The starting design is an 88-residue minibinder that lays two helices across the strands and neighbouring loops of its target, an acyl-CoA thioester hydrolase from the Terrabacteria group. All structures and binding outcomes described here are computed, not measured.

Target sequence: MFETIIHPRVSETDAVGHINNTVVPVWFEAGRRDFFAIFGPPEDFSQWRMIVAGFTVNFEHELTYPAPVTVRTWVERVGNSSLTLHEELHQHGTRCATGRTTYVNVNPATKRSEPLSDAVRLELARHQFDGDHAQHESTAHP

Starting design: GVILYNVGLEDELFDLLSIFAEVFAQVDPFDEEPNSKFEIQLQALDNDLKEFGYSLEVERRRDENGRPEVRIYVVRDGERYLVMTLSP

Predicted starting complex, target first:
Amino acid sequence: MFETIIHPRVSETDAVGHINNTVVPVWFEAGRRDFFAIFGPPEDFSQWRMIVAGFTVNFEHELTYPAPVTVRTWVERVGNSSLTLHEELHQHGTRCATGRTTYVNVNPATKRSEPLSDAVRLELARHQFDGDHAQHESTAHP
Amino acid sequence: GVILYNVGLEDELFDLLSIFAEVFAQVDPFDEEPNSKFEIQLQALDNDLKEFGYSLEVERRRDENGRPEVRIYVVRDGERYLVMTLSP
Repeated sequence: MFETIIHPRVSETDAVGHINNTVVPVWFEAGRRDFFAIFGPPEDFSQWRMIVAGFTVNFEHELTYPAPVTVRTWVERVGNSSLTLHEELHQHGTRCATGRTTYVNVNPATKRSEPLSDAVRLELARHQFDGDHAQHESTAHP
Repeated sequence: GVILYNVGLEDELFDLLSIFAEVFAQVDPFDEEPNSKFEIQLQALDNDLKEFGYSLEVERRRDENGRPEVRIYVVRDGERYLVMTLSP
């Protein structure tokens, strides 16, 4: 799981003091920073492979200024040439939004989709959503 | 719109198809340019289907009112299953 803390800006509020819904996809993208780093140096766009195929967002509770927002990102599914992220926004201990984003691995030179490498697949597996994420137990530390 | 059919295939295959139904709902499925978003997404679905032993088949047609329609099939061992219909 990847985790990022966002500090809302007053410019991100609407006329009634809630966070504008159009900000939510931007905050989900901010939570993908360490996920993007799996595919190479983040500043080298000439080798960028992860192309957004589509996403959905569900708004469950209002987000507000100024309390911090926690973005949580899991790998939901790894296909041959595609992958899907499960994404959540939390504020005040409440899940306020959920997202689902699908990426396609595209070769930047050929513009065609390609299989994910074995190295990438191994790293993605460390962040997979297993459906029982409330359970955390370490048997290595009695 | 996108219509996804549950044709009784493996649960993981249906989950894959559900993801691509969401994806296809967000693009123009009638854009046939080789580098269009839809064509790239079709390539990705075809590659992902290989993990289940299926290949992709796409039929472009017009309905009785002349409206365009895309039918998406998955094919294994000569058996063809209609899994999606894409329409304006």

On the binder's first helix, Leu16 and Ile19 lie against target Arg77, Phe20 meets target Ser82, and Val23 covers target Ala53 and Thr102. Binder Glu22 pairs with target Arg100, and binder Gln26 reaches a strand backbone. The second helix runs from binder Gln41, beside target Ala53, to binder Asn47, Asp48 and Glu51, which gather around the target's Gly79 to Ser81 loop. Each new design is compared with the parent sequence, meaning the best one so far.

What happens with Ile40Gln, on the binder's second helix? The design ranks far worse. The isoleucine only grazes target Val104, Val106, Lys111 and Ser113, yet with glutamine no reliable binding arrangement emerges. Such light contacts do not explain so large a drop.

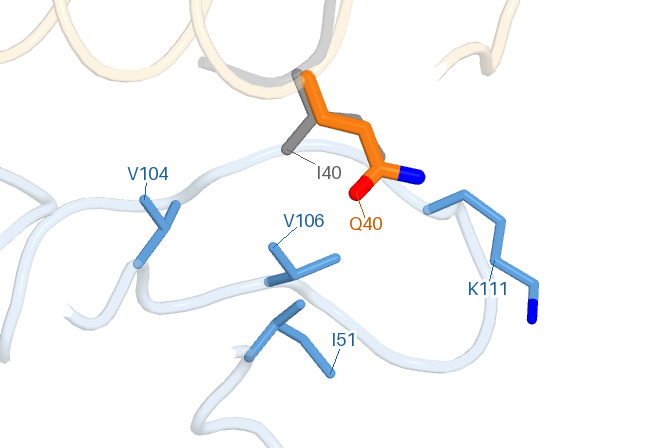
Ile40Gln, with the old side chain in gray, the new one in orange, and target Ile51, Val104, Val106 and Lys111 in blue. Dashes in these pictures mark polar contacts in a single prediction; some don't hold up in repeat predictions, and the text doesn't count them.

How does Ile19Asp/Ala44Tyr fare, with a substitution on each helix? It ranks worse, and its placement is uncertain. In the parent sequence, Ile19 rests on target Arg77 and Thr102, while Ala44 sits against target Val104 and hydrogen bonds through its backbone to target Ser113. Burying a charge or crowding in a ring could each be costly, but the pair does not separate them.

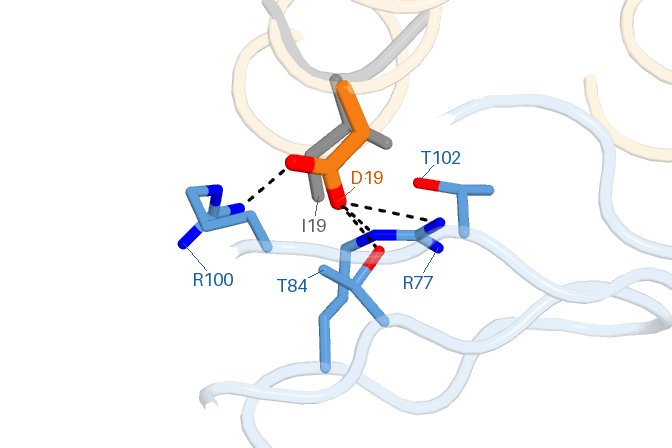
Ile19Asp beside target Arg77, Thr84, Arg100 and Thr102.

What about Asn35Gly/Asn47Asp? The ranking is about the same, so the parent sequence stays. Glycine in the binder's loop gives up a faint touch on target Lys111. On the second helix, Asp47 keeps the asparagine's hydrogen bonds to target Ser81 and Ser113, trading its packing on target Asn80 and Ser81 for a backbone hydrogen bond to Asn80. Binder Phe20 also leaves target Ser82, and binder Glu51 loses its salt bridge to target Arg121, at no evident net cost.

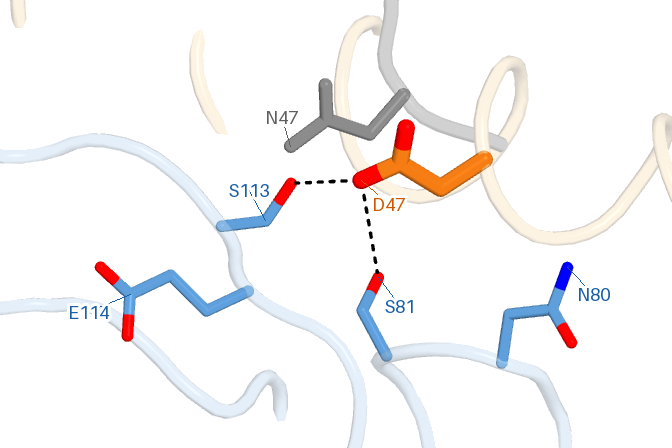
Asn47Asp among target Asn80, Ser81, Ser113 and Glu114.

Where does Ile19Tyr land? It ranks far worse. The isoleucine's fit against target Arg77 and Thr102 gives way to a complex that cannot be modelled with confidence. A compact hydrophobic side chain probably suits this first-helix site, a reading that also fits the earlier design carrying aspartate here.

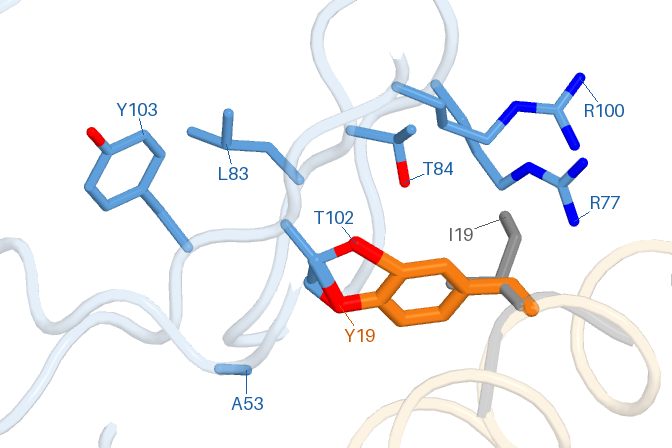
Ile19Tyr with nearby target residues, including Arg77, Thr84, Arg100 and Thr102.

And Asn47Asp by itself? This design ranks roughly level with the parent sequence and is not kept. Aspartate again holds the hydrogen bonds to target Ser81 and Ser113 and bonds through its backbone to target Asn80. It also stays packed on Ser81, while binder Ile40 settles against target Val104. Serine hydroxyls can partner an amide or a carboxylate, which may explain the tolerance.

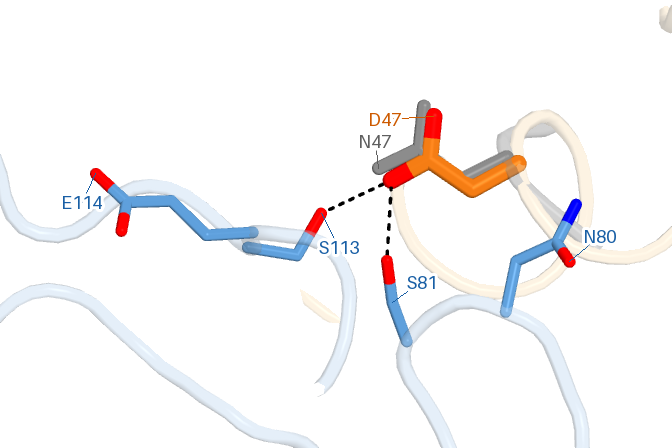
Asn47Asp alone, facing target Asn80, Ser81, Ser113 and Glu114.

What does one added hydroxyl do, in Ala44Ser? The design ranks far worse, with no dependable docking. Alanine's methyl group lies against target Val104, where a hydroxyl may shed water without finding a partner. Together with the earlier tyrosine design, this suggests that the second helix needs something both small and nonpolar here.

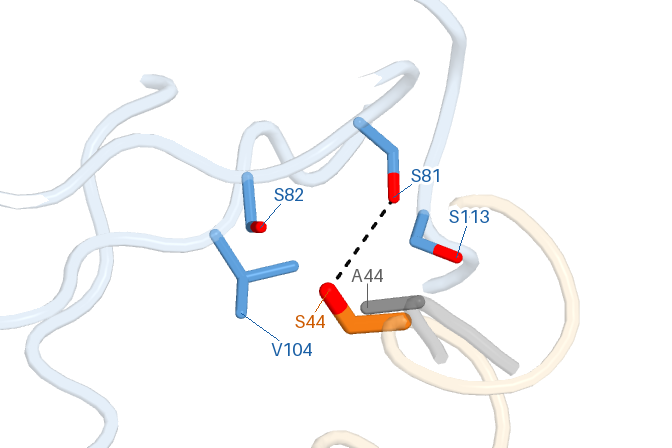
Ala44Ser near target Ser81, Ser82, Val104 and Ser113.

What follows when Gln43Asn shortens a side chain on the same helix? The ranking hardly moves, and glutamine stays. Asparagine retains the hydrogen bond to the backbone of target Ser113, bonds further with that serine and leans on target Arg112. However, binder Asn47 loses its hydrogen bond to target Ser81, so gains and losses may cancel.

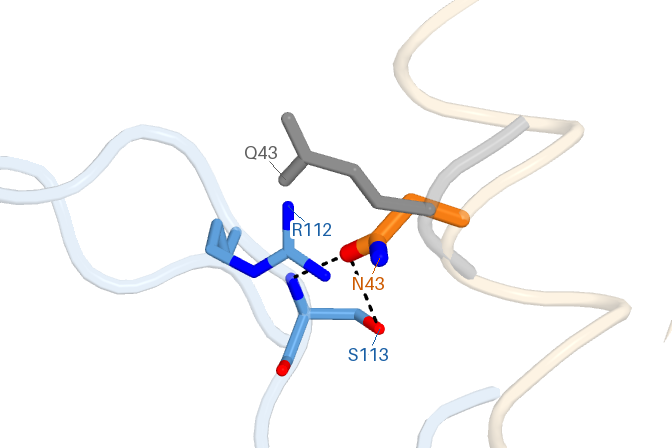
Gln43Asn alongside target Arg112 and Ser113.

How does the first helix take Gln26Phe? The result ranks far worse. Glutamine lies over target Gly54 and hydrogen bonds to the backbone of target Phe55, whereas the phenylalanine design has no clear seat. A strand's exposed backbone offers polar partners that a phenyl ring cannot satisfy, which is a plausible cause.

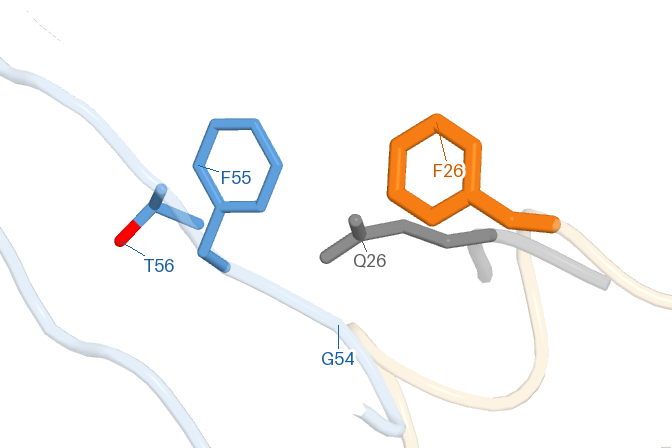
Gln26Phe next to target Gly54, Phe55 and Thr56.

What of the opposite exchange, Phe20Gln, on that helix? It too ranks far worse. The ring covers target Ser82 in the parent sequence, and no trustworthy complex is predicted with glutamine. A flexible amide probably cannot replace that broad nonpolar surface, though the ring may also support the binder's own fold.

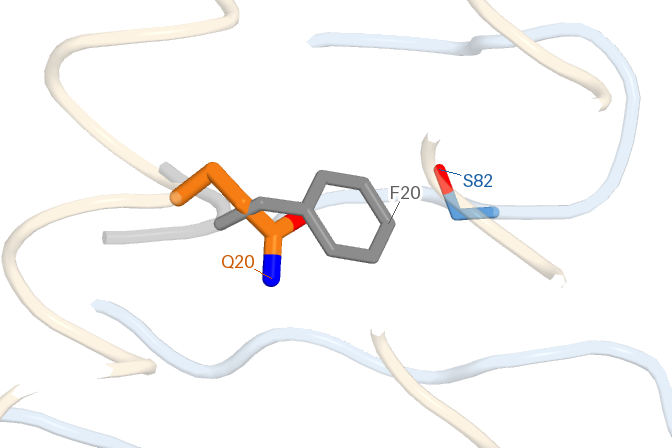
Phe20Gln beside target Ser82.

How does Asp48Leu/Glu51Ile compare, with two second-helix acids made hydrophobic? It ranks far worse and finds no convincing position. Binder Asp48 normally pairs with target Arg77, nestles against target Gly79 and Asn80, and hydrogen bonds to target Ser82 and the backbone of target Asn80 and Ser81. Binder Glu51 bonds to the Asn80 backbone too and pairs with target Arg121. Hydrocarbon side chains cannot maintain this polar network, which likely explains the fall, although neither substitution is tested alone.

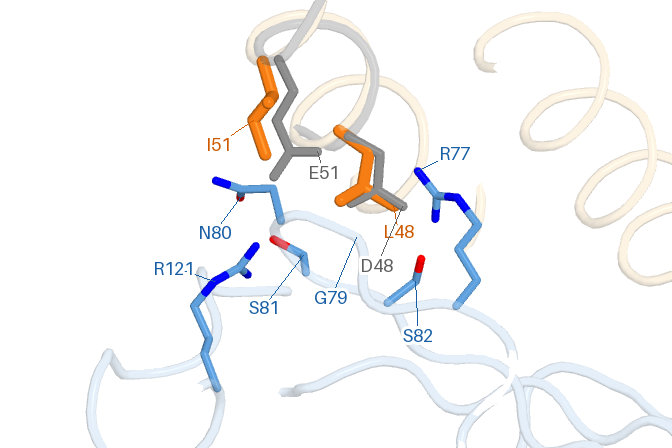
Asp48Leu/Glu51Ile laid onto the parent sequence's pose, with target Arg77, Gly79, Asn80, Ser81, Ser82 and Arg121.

What comes of reversing a first-helix charge with Asp15Arg? The design ranks better and becomes the parent sequence. Aspartate has no lasting contact with the target, while arginine forms a salt bridge with target Glu76. Binder Glu12 and Glu51 also gain salt bridges to target Arg77, with Glu51 giving up target Arg121 and its packing on target Asn80. Better charge matching across this patch may be responsible.

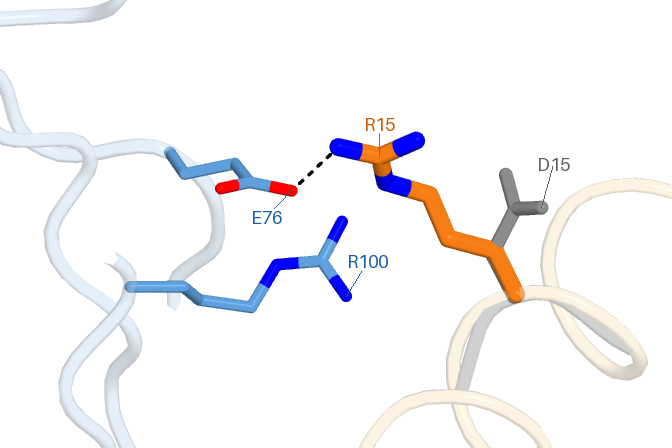
Asp15Arg with target Glu76 and Arg100.

With binder Arg15 in place, how does Ile40Gln do? Once again it ranks far worse. The isoleucine near target Val104 is replaced by a polar amide, and the binder can no longer be placed reliably. The contacts still offer no clear reason.

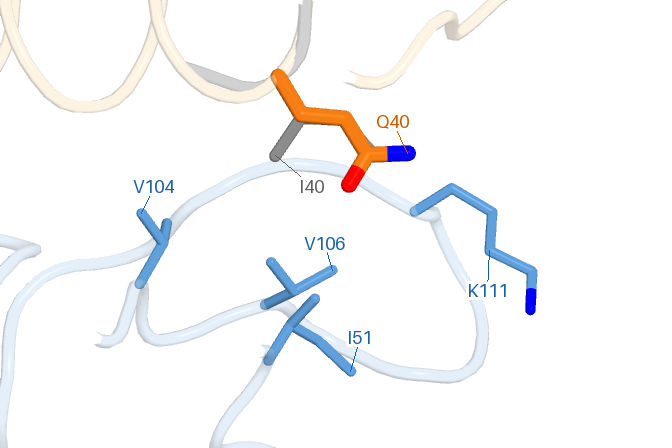
Ile40Gln laid onto the parent sequence's pose, near target Ile51, Val104, Val106 and Lys111.

What happens one position along, with Gln41Ile? This design ranks far better and takes over as the parent sequence. Isoleucine gives up glutamine's hydrogen bond to the backbone of target Ala53 but still presses against that residue. Binder Lys37 now also touches Ala53 and hydrogen bonds to the backbone of target Val52, while binder Glu51 exchanges its bridge to target Arg77 for packing on target Asn80. Alanine's methyl group probably favors a hydrophobic neighbour, with the lysine supplying a polar partner for the strand.

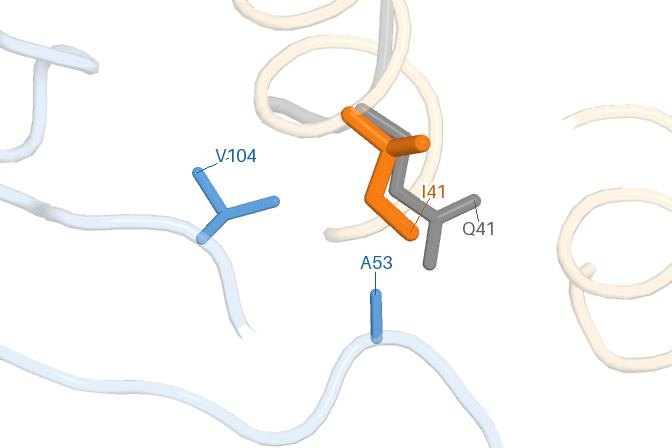
Gln41Ile beside target Ala53 and Val104.

Where does Ile40Gln/Lys50Ala stand against this parent sequence? It ranks better, and both second-helix substitutions are carried forward. Gln40 keeps the isoleucine's backbone hydrogen bond to target Ser113, rests on target Val106 and bonds to the backbone of target Lys111. Lys50 has no stable target contact, and Ala50 merely brushes target Asn80. Nearby, binder Ala44 meets target Ser81, binder Asn47 swaps packing on Asn80 for a backbone hydrogen bond, and binder Glu51 regains target Arg77.

The same glutamine ranks far worse in two earlier settings, so context matters. Perhaps binder Ile41 seats the helix so that the amide can reach its partner, but Lys50Ala may contribute, and neither new substitution can claim the gain alone.

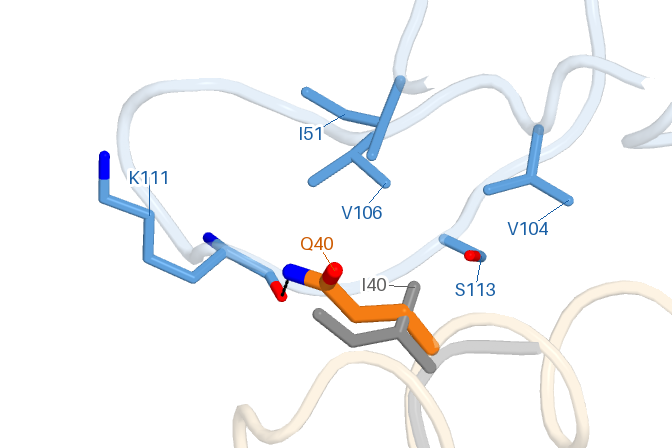
Ile40Gln among target Ile51, Val104, Val106, Lys111 and Ser113.

What is the effect of Glu12Phe on the first helix? The design ranks far worse, and its binding geometry is unresolved. Glutamate forms a salt bridge with target Arg77, which phenylalanine cannot do, so this position seems to call for the negative charge.

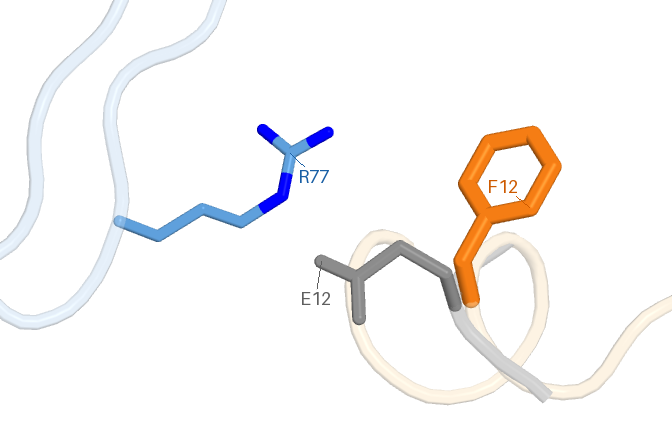
Glu12Phe laid onto the parent sequence's pose, beside target Arg77.

And if Arg15Asp restores the original residue? The ranking is essentially unchanged, and the parent sequence keeps arginine. Aspartate loses both the salt bridge to target Glu76 and the hydrogen bond to its backbone, and forms nothing steady instead. Arginine's earlier benefit apparently matters less once the second helix has changed.

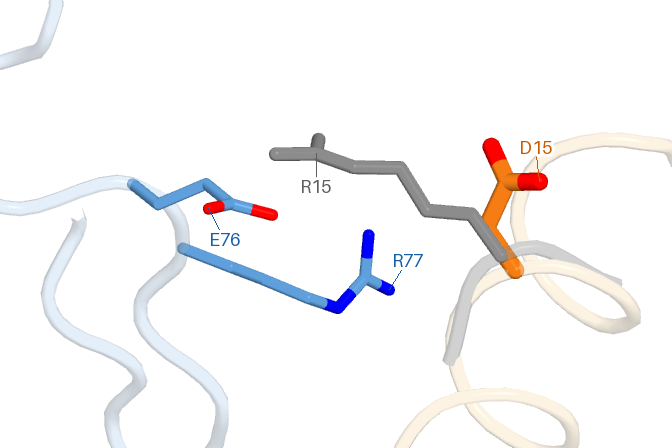
Arg15Asp near target Glu76 and Arg77.

The best design overall carries Asp15Arg/Ile40Gln/Gln41Ile/Lys50Ala. It ranks far better than the starting design, and its interface is predicted with confidence.

Final design: GVILYNVGLEDELFRLLSIFAEVFAQVDPFDEEPNSKFEQILQALDNDLAEFGYSLEVERRRDENGRPEVRIYVVRDGERYLVMTLSP

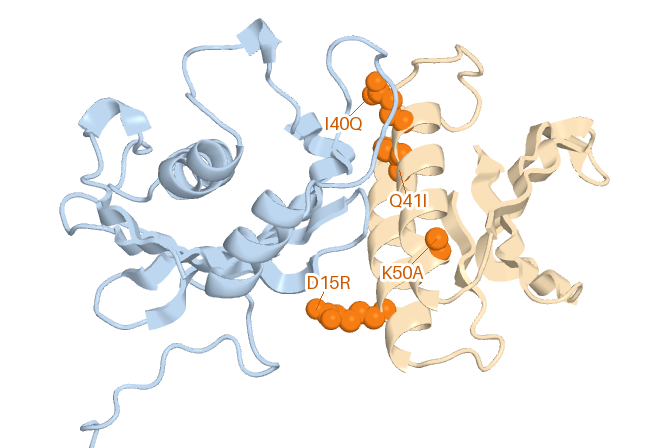
The whole final complex, with the target in pale blue, the binder in pale orange and side chains that differ from the start as orange spheres.

What, then, does this target want from a binder? Over its strands, the predictions favor hydrophobic binder residues of fitting size: Ile19 against target Arg77 and Thr102, Phe20 on target Ser82, Ile41 on target Ala53 and little Ala44 against target Val104. Where target backbone is available, they favor polar binder residues: Gln26 at target Phe55, and the Asp48 and Glu51 pair at the loop around target Asn80. Binder Gln40 is favored only in the company of Ile41 and Ala50.

The predictions also favor an acid at binder position 12, facing target Arg77, while binder Arg15 helps in one setting and is dispensable in another. Binder positions 43 and 47 tolerate closely related polar residues. The changes to avoid are aromatic rings at binder positions 12, 19 and 26, glutamine at 20, even a small hydroxyl at 44, and making 48 and 51 hydrophobic together.